Mutating a nanobody against the iron donor protein CyaY

Target, CyaY from Pseudomonadota: MASSDYYEQIEETFEAVEVALESLPDDVDIRGAEGVINATFSNGVVFVFSRQPPTEQLWLATPGGGFHYTWHDDTRTWRDTKSGESFHAFLIEELATHTGLTLIWDDR

Starting nanobody, numbered sequentially along the chain: QVQLQESGGGTVQPGGSLKLSCSAAPEPGQTILYMGWFRQAPGQEREFVAGINWDDSKPYYADSVKGRFTISRDNAMNAVYLQMNSVKAEDTAVYYCAALVLGSSDGGNDFYYYWGQGTQVTVSS

Computed backbone of the complex, before any changes:
């Protein structure tokens, strides 16, 4: 059972992801259902973001692999459970690699 | 684990045609969201070629193949096909079938890309 803090952080993150994706200079096809964001870019690549309440994680699937993040209160960031990389920085890199697009996070 | 079975690779002359096939065998409780093809030429990064969204059959193509390649699916067979027409030397690569699959879990959803072993397409005169 996931905590109320997890649900607050994951919902803020999903909102930020949608804003960032909608701000791209690309007609990304964003489909949301059942706790996921399915983003299909105009070049046909698909990224999937999903909530994982049983483990209190954020999950990202790309052609590069499956990536799992836990929330770290001390830095207020999602960190990859294997590499320790931040979700924000990794998504910028992953999007550039697979689509050539530059993602800019909205800090408002 | 989802197994992908590819077929149809081979050697073709420039301007010729070739058809690739791929079928997926998802486990009970797994759902295919998207299937398609990536390719990798020697010394290059793997790149997207074509894909098809499973819920509405909307196709997507890399710019380099638009108008020459056609992706299609078989609803009953969990299969995807790539018709390659007017092939060029630049199309020479290992072609990988890919499937984006949702697995079920308690309170969460697992999404993974699964990959075939690859099939060689060689365009030579």
């Amino acid at each position: 059972m996931a905590s109320s803090d997890y649900y607050e952080q994951i919902e803020e993150t999903f909102e930020a992801v949608e804003v960032a994706l909608e701000s791209l200079p690309d007609d990304v096809d964003i489909r949301g259902a059942e706790g996921v964001i399915n983003a299909t870019f105009s070049n046909g690549v698909v990224f999937v973001f999903s909530r994982q309440p049983p483990t209190e994680q954020l999950w990202l699937a790309t052609p590069g692999g499956g990536f799992h993040y836990t929330w770290h209160d001390d830095t207020r960031t999602w960190r990859d459970t294997k590499s320790g990389e931040s979700f924000h920085a990794f998504l910028i890199e992953e999007l550039a690699t697979h689509t050539g697009l530059t993602l800019i996070w909205d800090d408002r | 684990q989802v197994q992908l079975q590819e077929s149809g690779g081979g050697t073709v002359q420039p301007g010729g045609s070739l058809k690739l096939s791929c079928s997926a065998a998802p486990e009970p409780g797994q759902t295919i969201l998207y299937m398609g093809w990536f390719r990798q030429a020697p010394g290059q990064e793997r790149e997207f070629v074509a894909g098809i969204n499973w819920d509405d059959s909307k196709p997507y193509y890399a710019d380099s193949v638009k108008g020459r390649f056609t992706i299609s699916r078989d609803n009953a067979m969990n299969a995807v096909y790539l018709q390659m027409n007017s092939v060029k030397a630049e199309d020479t690569a290992v072609y990988y079938c890919a499937a984006l699959v949702l697995g079920s879990s308690d309170g969460g959803n697992d999404f993974y890309y699964y990959w075939g072993q690859g099939t060689q397409v060689t365009v030579s005169s």

Structures and outcomes alike were computed rather than measured, with each mutation's effect inferred from how a model scored the interface.

1. N53K/G108L outperformed the starting nanobody in silico and was carried forward. In CDR2, N53 had hydrogen-bonded to target R31. K53 lay near that like charge but formed a salt bridge with target D29 and a hydrogen bond to T40. In CDR3, L108 packed against target P54 and W59, adding nonpolar surface that glycine lacked, while binder Y112 left W59. Either mutation could explain the gain.

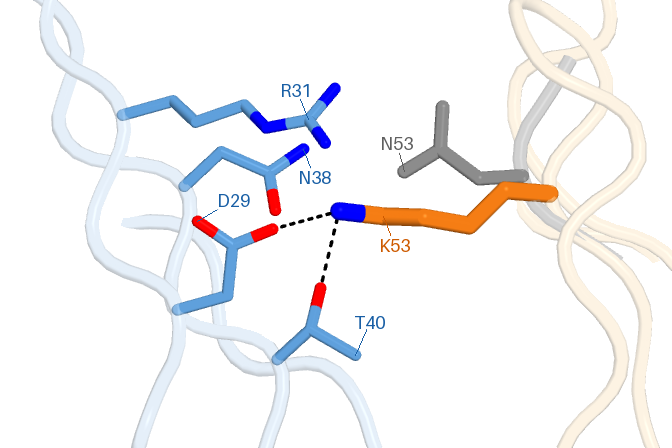
N53K beside target D29, R31 and T40, with the old side chain gray, the new one orange and target residues blue. The close-ups each come from a single predicted structure, whose polar contacts are dashed; the text goes by what most predictions agree on, which may be fewer bonds.

2. K53N/P59T was inferior by the score to the best design so far. Asparagine gave up lysine's bonds to target D29 and T40 and only grazed R31. Binder position 59 made no lasting contact either way, though removing its proline may have loosened CDR2.

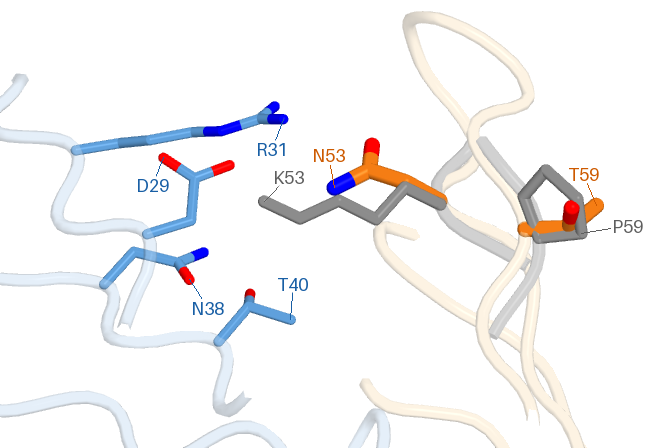
K53N/P59T with target D29, R31, N38 and T40.

3. N109Y/F111R was far less likely to bind, by the model. Y109 kept the backbone hydrogen bond to target Q52. F111 had rested on target V36, V48 and S50, whereas arginine reached only the valines, plausibly a poor setting for a charge.

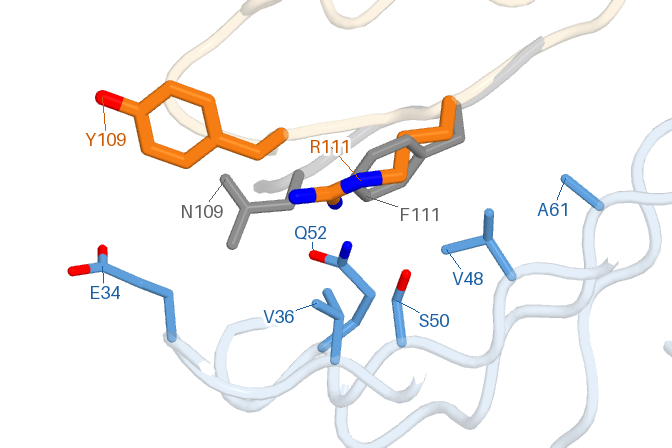
N109Y/F111R with target V36, V48, S50 and Q52.

4. Y34Q/D110E was superior by the score, and both mutations were kept. In CDR1, Q34 preserved tyrosine's hydrogen bond to the target G44 backbone but not its packing against V46. The longer E110 stayed on target W59 and added a hydrogen bond to H68, while binder K53 lost its salt bridge. Neither mutation was tested alone.

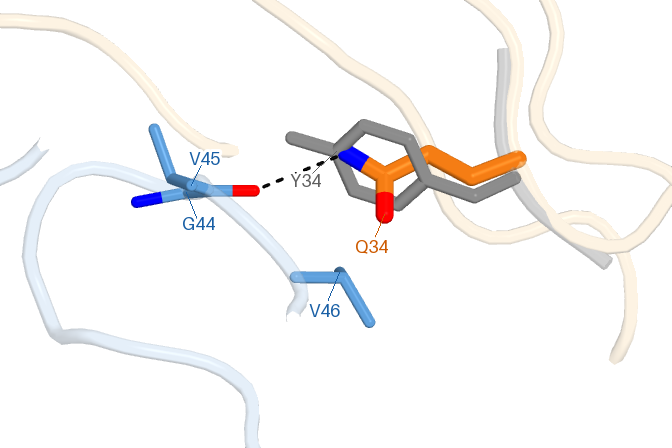
Y34Q with target G44, V45 and V46.

5. F111N underperformed the best design so far by a wide margin in silico. Asparagine retained target V48 but lost V36 and S50, and new packing by binder L100 and Y113 did not compensate. A small polar amide probably covered this valine-rich patch poorly.

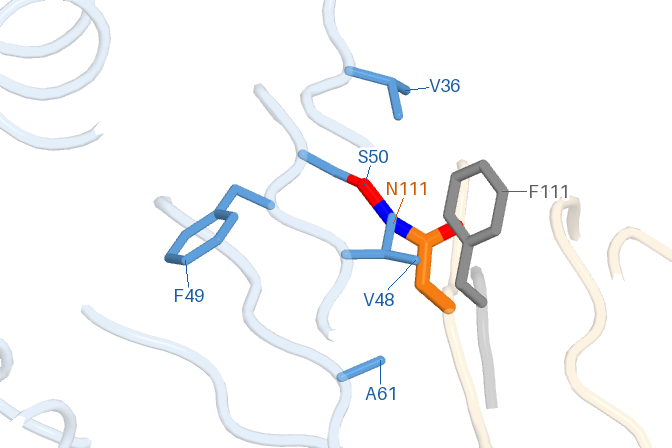
F111N with target V36, V48 and S50.

6. L108N left the score about level and was not adopted. Leucine by now only brushed target Q52 and W59. Asparagine settled against W59, while binder F111 lost target S50. Position 108 apparently did not require a hydrophobic side chain.

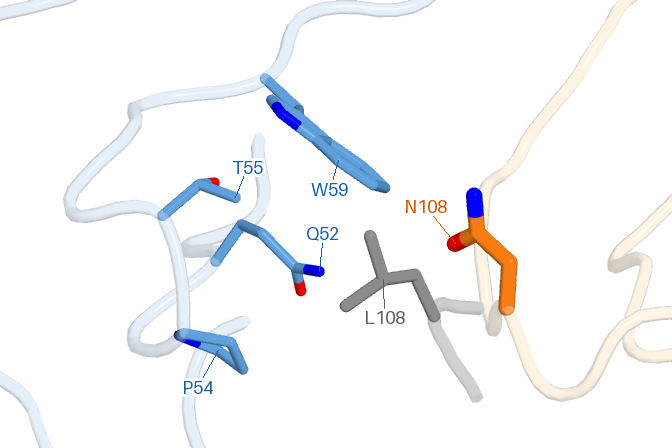
L108N with target Q52, P54 and W59.

7. Y60W/F111Y was markedly inferior by the score. The bulkier W60 kept target G44 but lost T40, and Y111 kept target V36 and V48 but lost S50. Binder Y112 also left target G66. Either enlarged side chain may have fitted less closely against the target's strands.

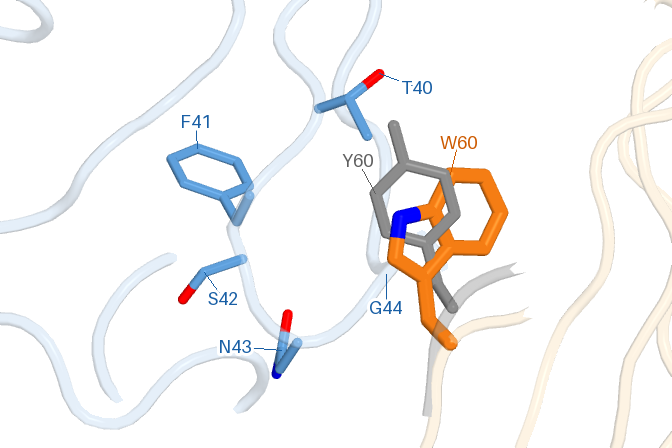
Y60W with target T40, N43 and G44.

8. L100I/F111Y made binding much less likely, by the model. I100 touched target V46 as leucine had, while Y111 again lacked the contact with target S50. The added hydroxyl was one possible cause, but this pair could not separate it from the isoleucine.

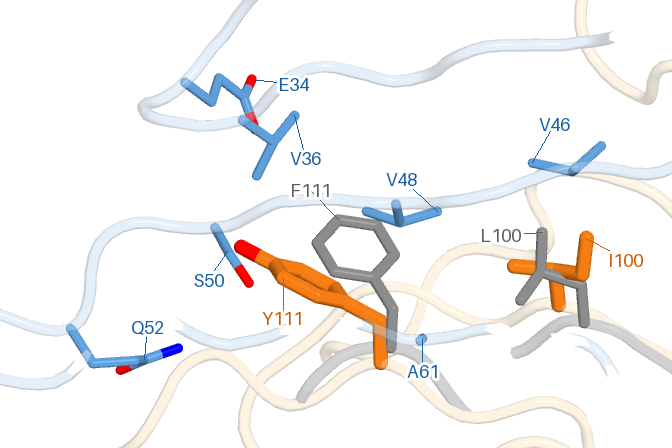
L100I/F111Y with target V36, V46, V48 and S50.

9. L100I alone underperformed heavily in silico, so it could account for the previous result. Both isomers packed against target V46, leaving the loss unexplained by direct contacts. Elsewhere, hydrogen bonds appeared, but framework residues F38 and F48 lost target P63 and V45, respectively. Branching nearer the backbone may have shifted how the nanobody sat.

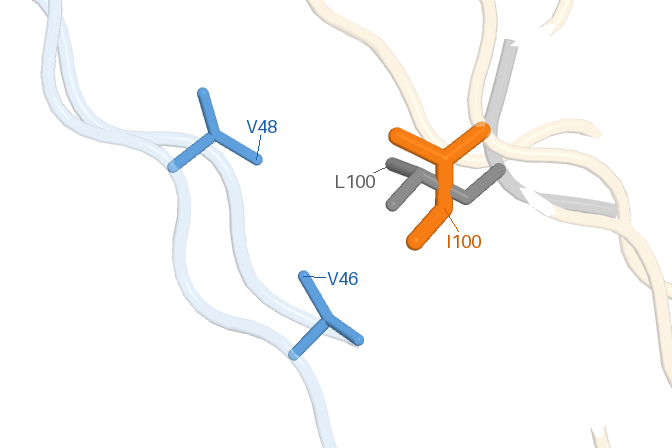
L100I with target V46 and V48.

10. N109Y/Y113R was far inferior by the score, and the model could not place the variant reliably. Previously, N109 had bonded through its backbone to target Q52, while Y113 had hydrogen-bonded to the target V46 backbone and lain against T62 and P63. Losing that combination of ring and hydroxyl may have mattered.

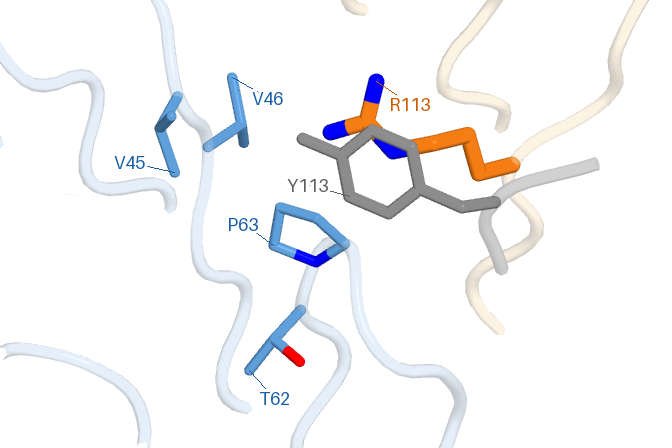
Y113R with target V46, T62 and P63.

11. Y112P/Y113K was much less likely to bind, by the model, and its binding position was uncertain. The variant removed both Y112, which had covered target G65 and G66, and the ring beside target T62 and P63. Glycines leave backbone exposed, a surface that flat aromatic rings often suit.

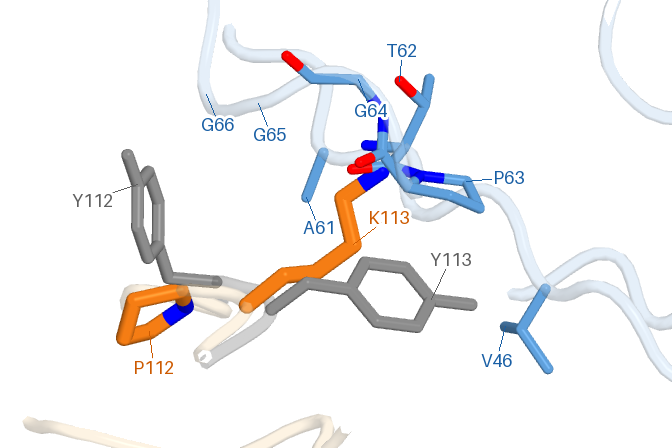
Y112P/Y113K laid onto the earlier design's pose, with target T62, P63, G65 and G66.

12. K53N/F111P roughly matched the best design so far in silico and was not kept. N53 retained the hydrogen bond to target T40. P111 exchanged target V36 for A61 while holding V48 and S50, and binder L100 and N109 gained contacts. An aromatic ring at 111 thus seemed dispensable here, perhaps because proline combined nonpolar packing with a helpful loop shape.

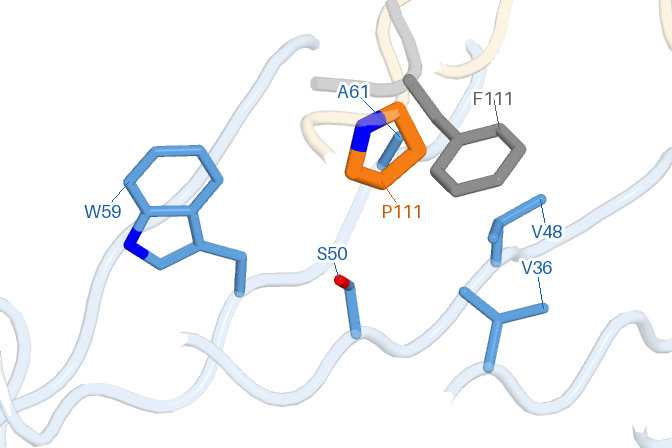
F111P with target V36, V48, S50 and A61.

13. Y60F/L100T greatly underperformed in silico and gave no dependable complex. Y60 had lain against target T40 and G44, and L100 against target V46. Threonine branches like isoleucine and is more polar, so it was a plausible cause, although the missing hydroxyl at binder position 60 could have contributed.

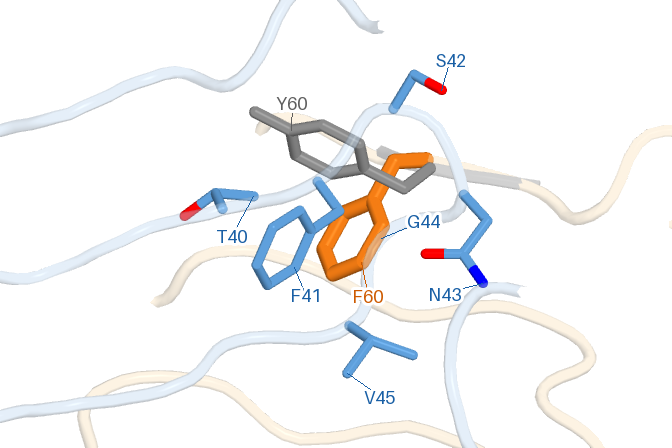
Y60F laid onto the earlier design's pose, with target T40 and G44.

14. L108M/F111V proved sharply inferior by the score. M108 packed against target Q52 and P54, where leucine had made little contact. V111 held target V48 and reached A61, as proline had, but lost both V36 and S50. Nonpolar character alone may not have sufficed there.

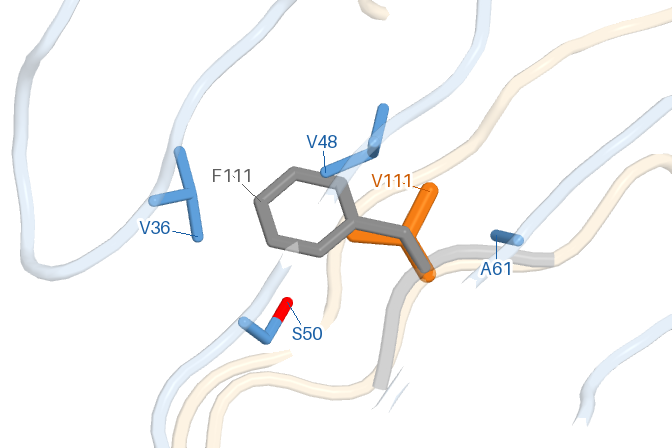
F111V with target V36, V48, S50 and A61.

15. Y112N/Y113V left the nanobody far less likely to bind, by the model, with no trustworthy placement. Smaller side chains replaced the tyrosines that had spanned target T62, P63, G65 and G66. Valine's side chain also could not supply the hydrogen bond to target V46.

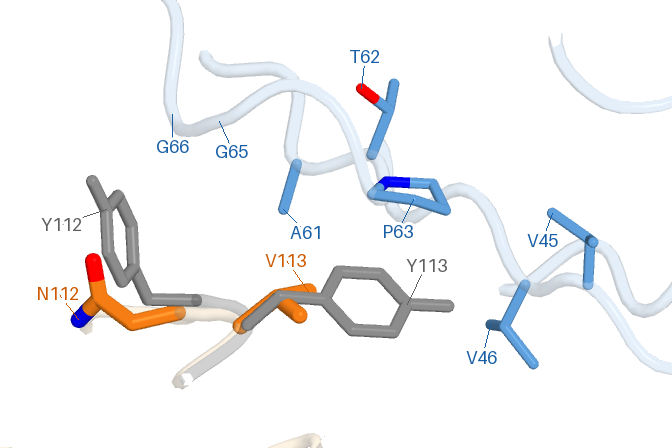
Y112N/Y113V laid onto the earlier design's pose, with target V46, T62, P63 and G66.

16. K53Y/L100F underperformed severely in silico. Y53 added contacts with target D29 and R31, and F100 reached target V48 as well as V46. However, binder Q34 switched from target G44 to T40, and the framework lost target P63 and V45, as with L100I. The local gains may have come at the expense of the overall fit.

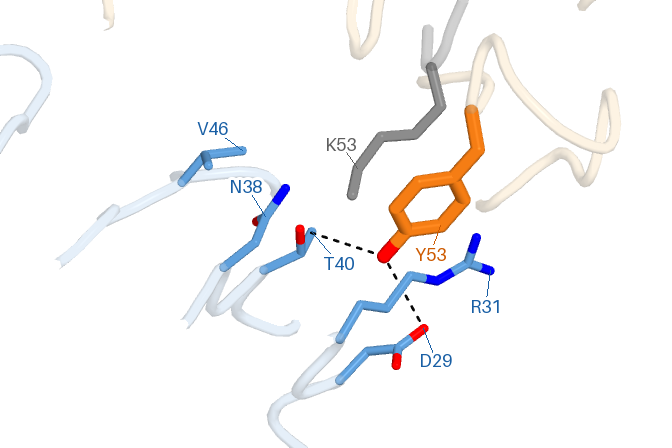
K53Y with target D29, R31 and T40.

17. N109A was more likely to bind than the best design so far, by the model, and was carried forward. The hydrogen bond to target Q52 came from the binder's backbone, so alanine preserved it. The contacts did not explain the gain, though a small side chain may have suited the loop better.

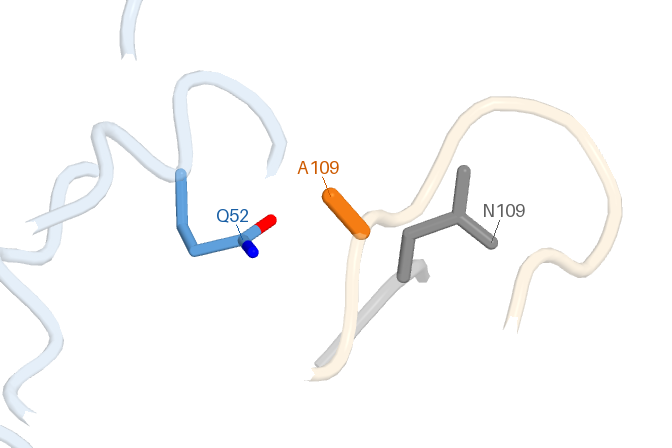
N109A with target Q52.

18. F111P/Y112S was inferior by the score. P111 again traded target V36 for A61. S112 lost tyrosine's packing against target G66 and only skimmed A61, while binder L108 left target W59. Since proline had been tolerated earlier, serine was the likelier cause, though the backgrounds differed.

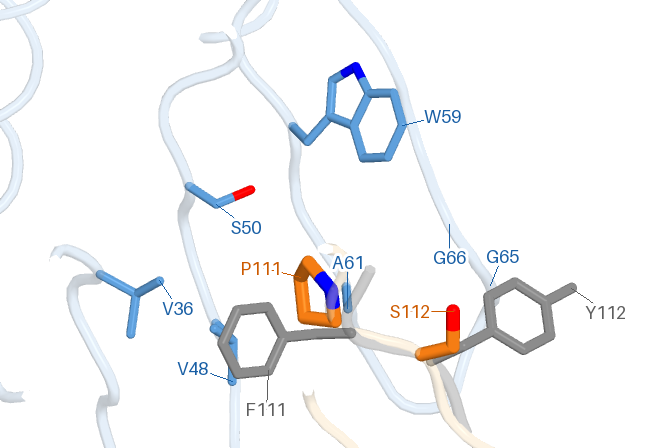
F111P/Y112S with target V48, W59, A61 and G66.

The best design overall was variant 17, which carried Y34Q/N53K/G108L/N109A/D110E. It far outperformed the starting nanobody in silico, and its interface was predicted with confidence.

Final sequence: QVQLQESGGGTVQPGGSLKLSCSAAPEPGQTILQMGWFRQAPGQEREFVAGIKWDDSKPYYADSVKGRFTISRDNAMNAVYLQMNSVKAEDTAVYYCAALVLGSSDGLAEFYYYWGQGTQVTVSS

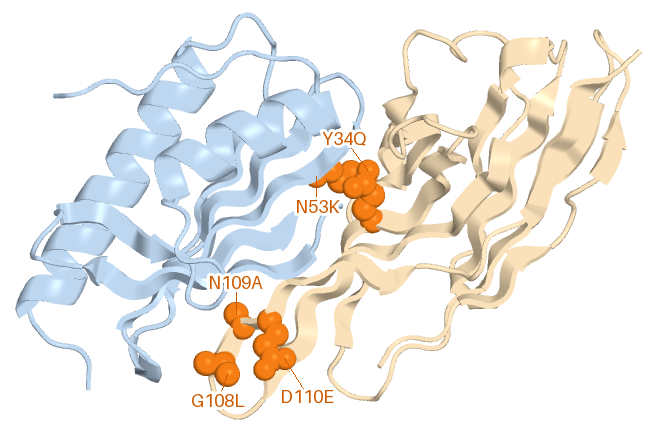
The final complex, with the target pale blue, the binder pale orange and side chains that differ from the start as orange spheres.

The predictions favored a closely fitted, largely nonpolar CDR3 across CyaY's strands: L100 on target V46, F111 on target V36, V48 and S50, and Y112 and Y113 along target T62, P63 and G66, with Y113 also bonding to the V46 backbone. Framework F38, F48 and W115 extended this surface over target N43 to V45 and P63. Around it, the favored design placed acidic D55 and D56 by target R31, hydrogen-bonding Q34 and K53 at target G44 and T40, and Y60 against the same pair. Near target Q52 and W59, it had a small residue at binder position 109 and glutamate at 110, while 108 tolerated leucine or asparagine.

The predictions argued most directly against isoleucine at binder position 100 and asparagine at 111. Paired mutations also cautioned against threonine or phenylalanine at 100, tyrosine at 109, arginine, tyrosine or valine at 111, and replacing the tyrosines at 60, 112 and 113.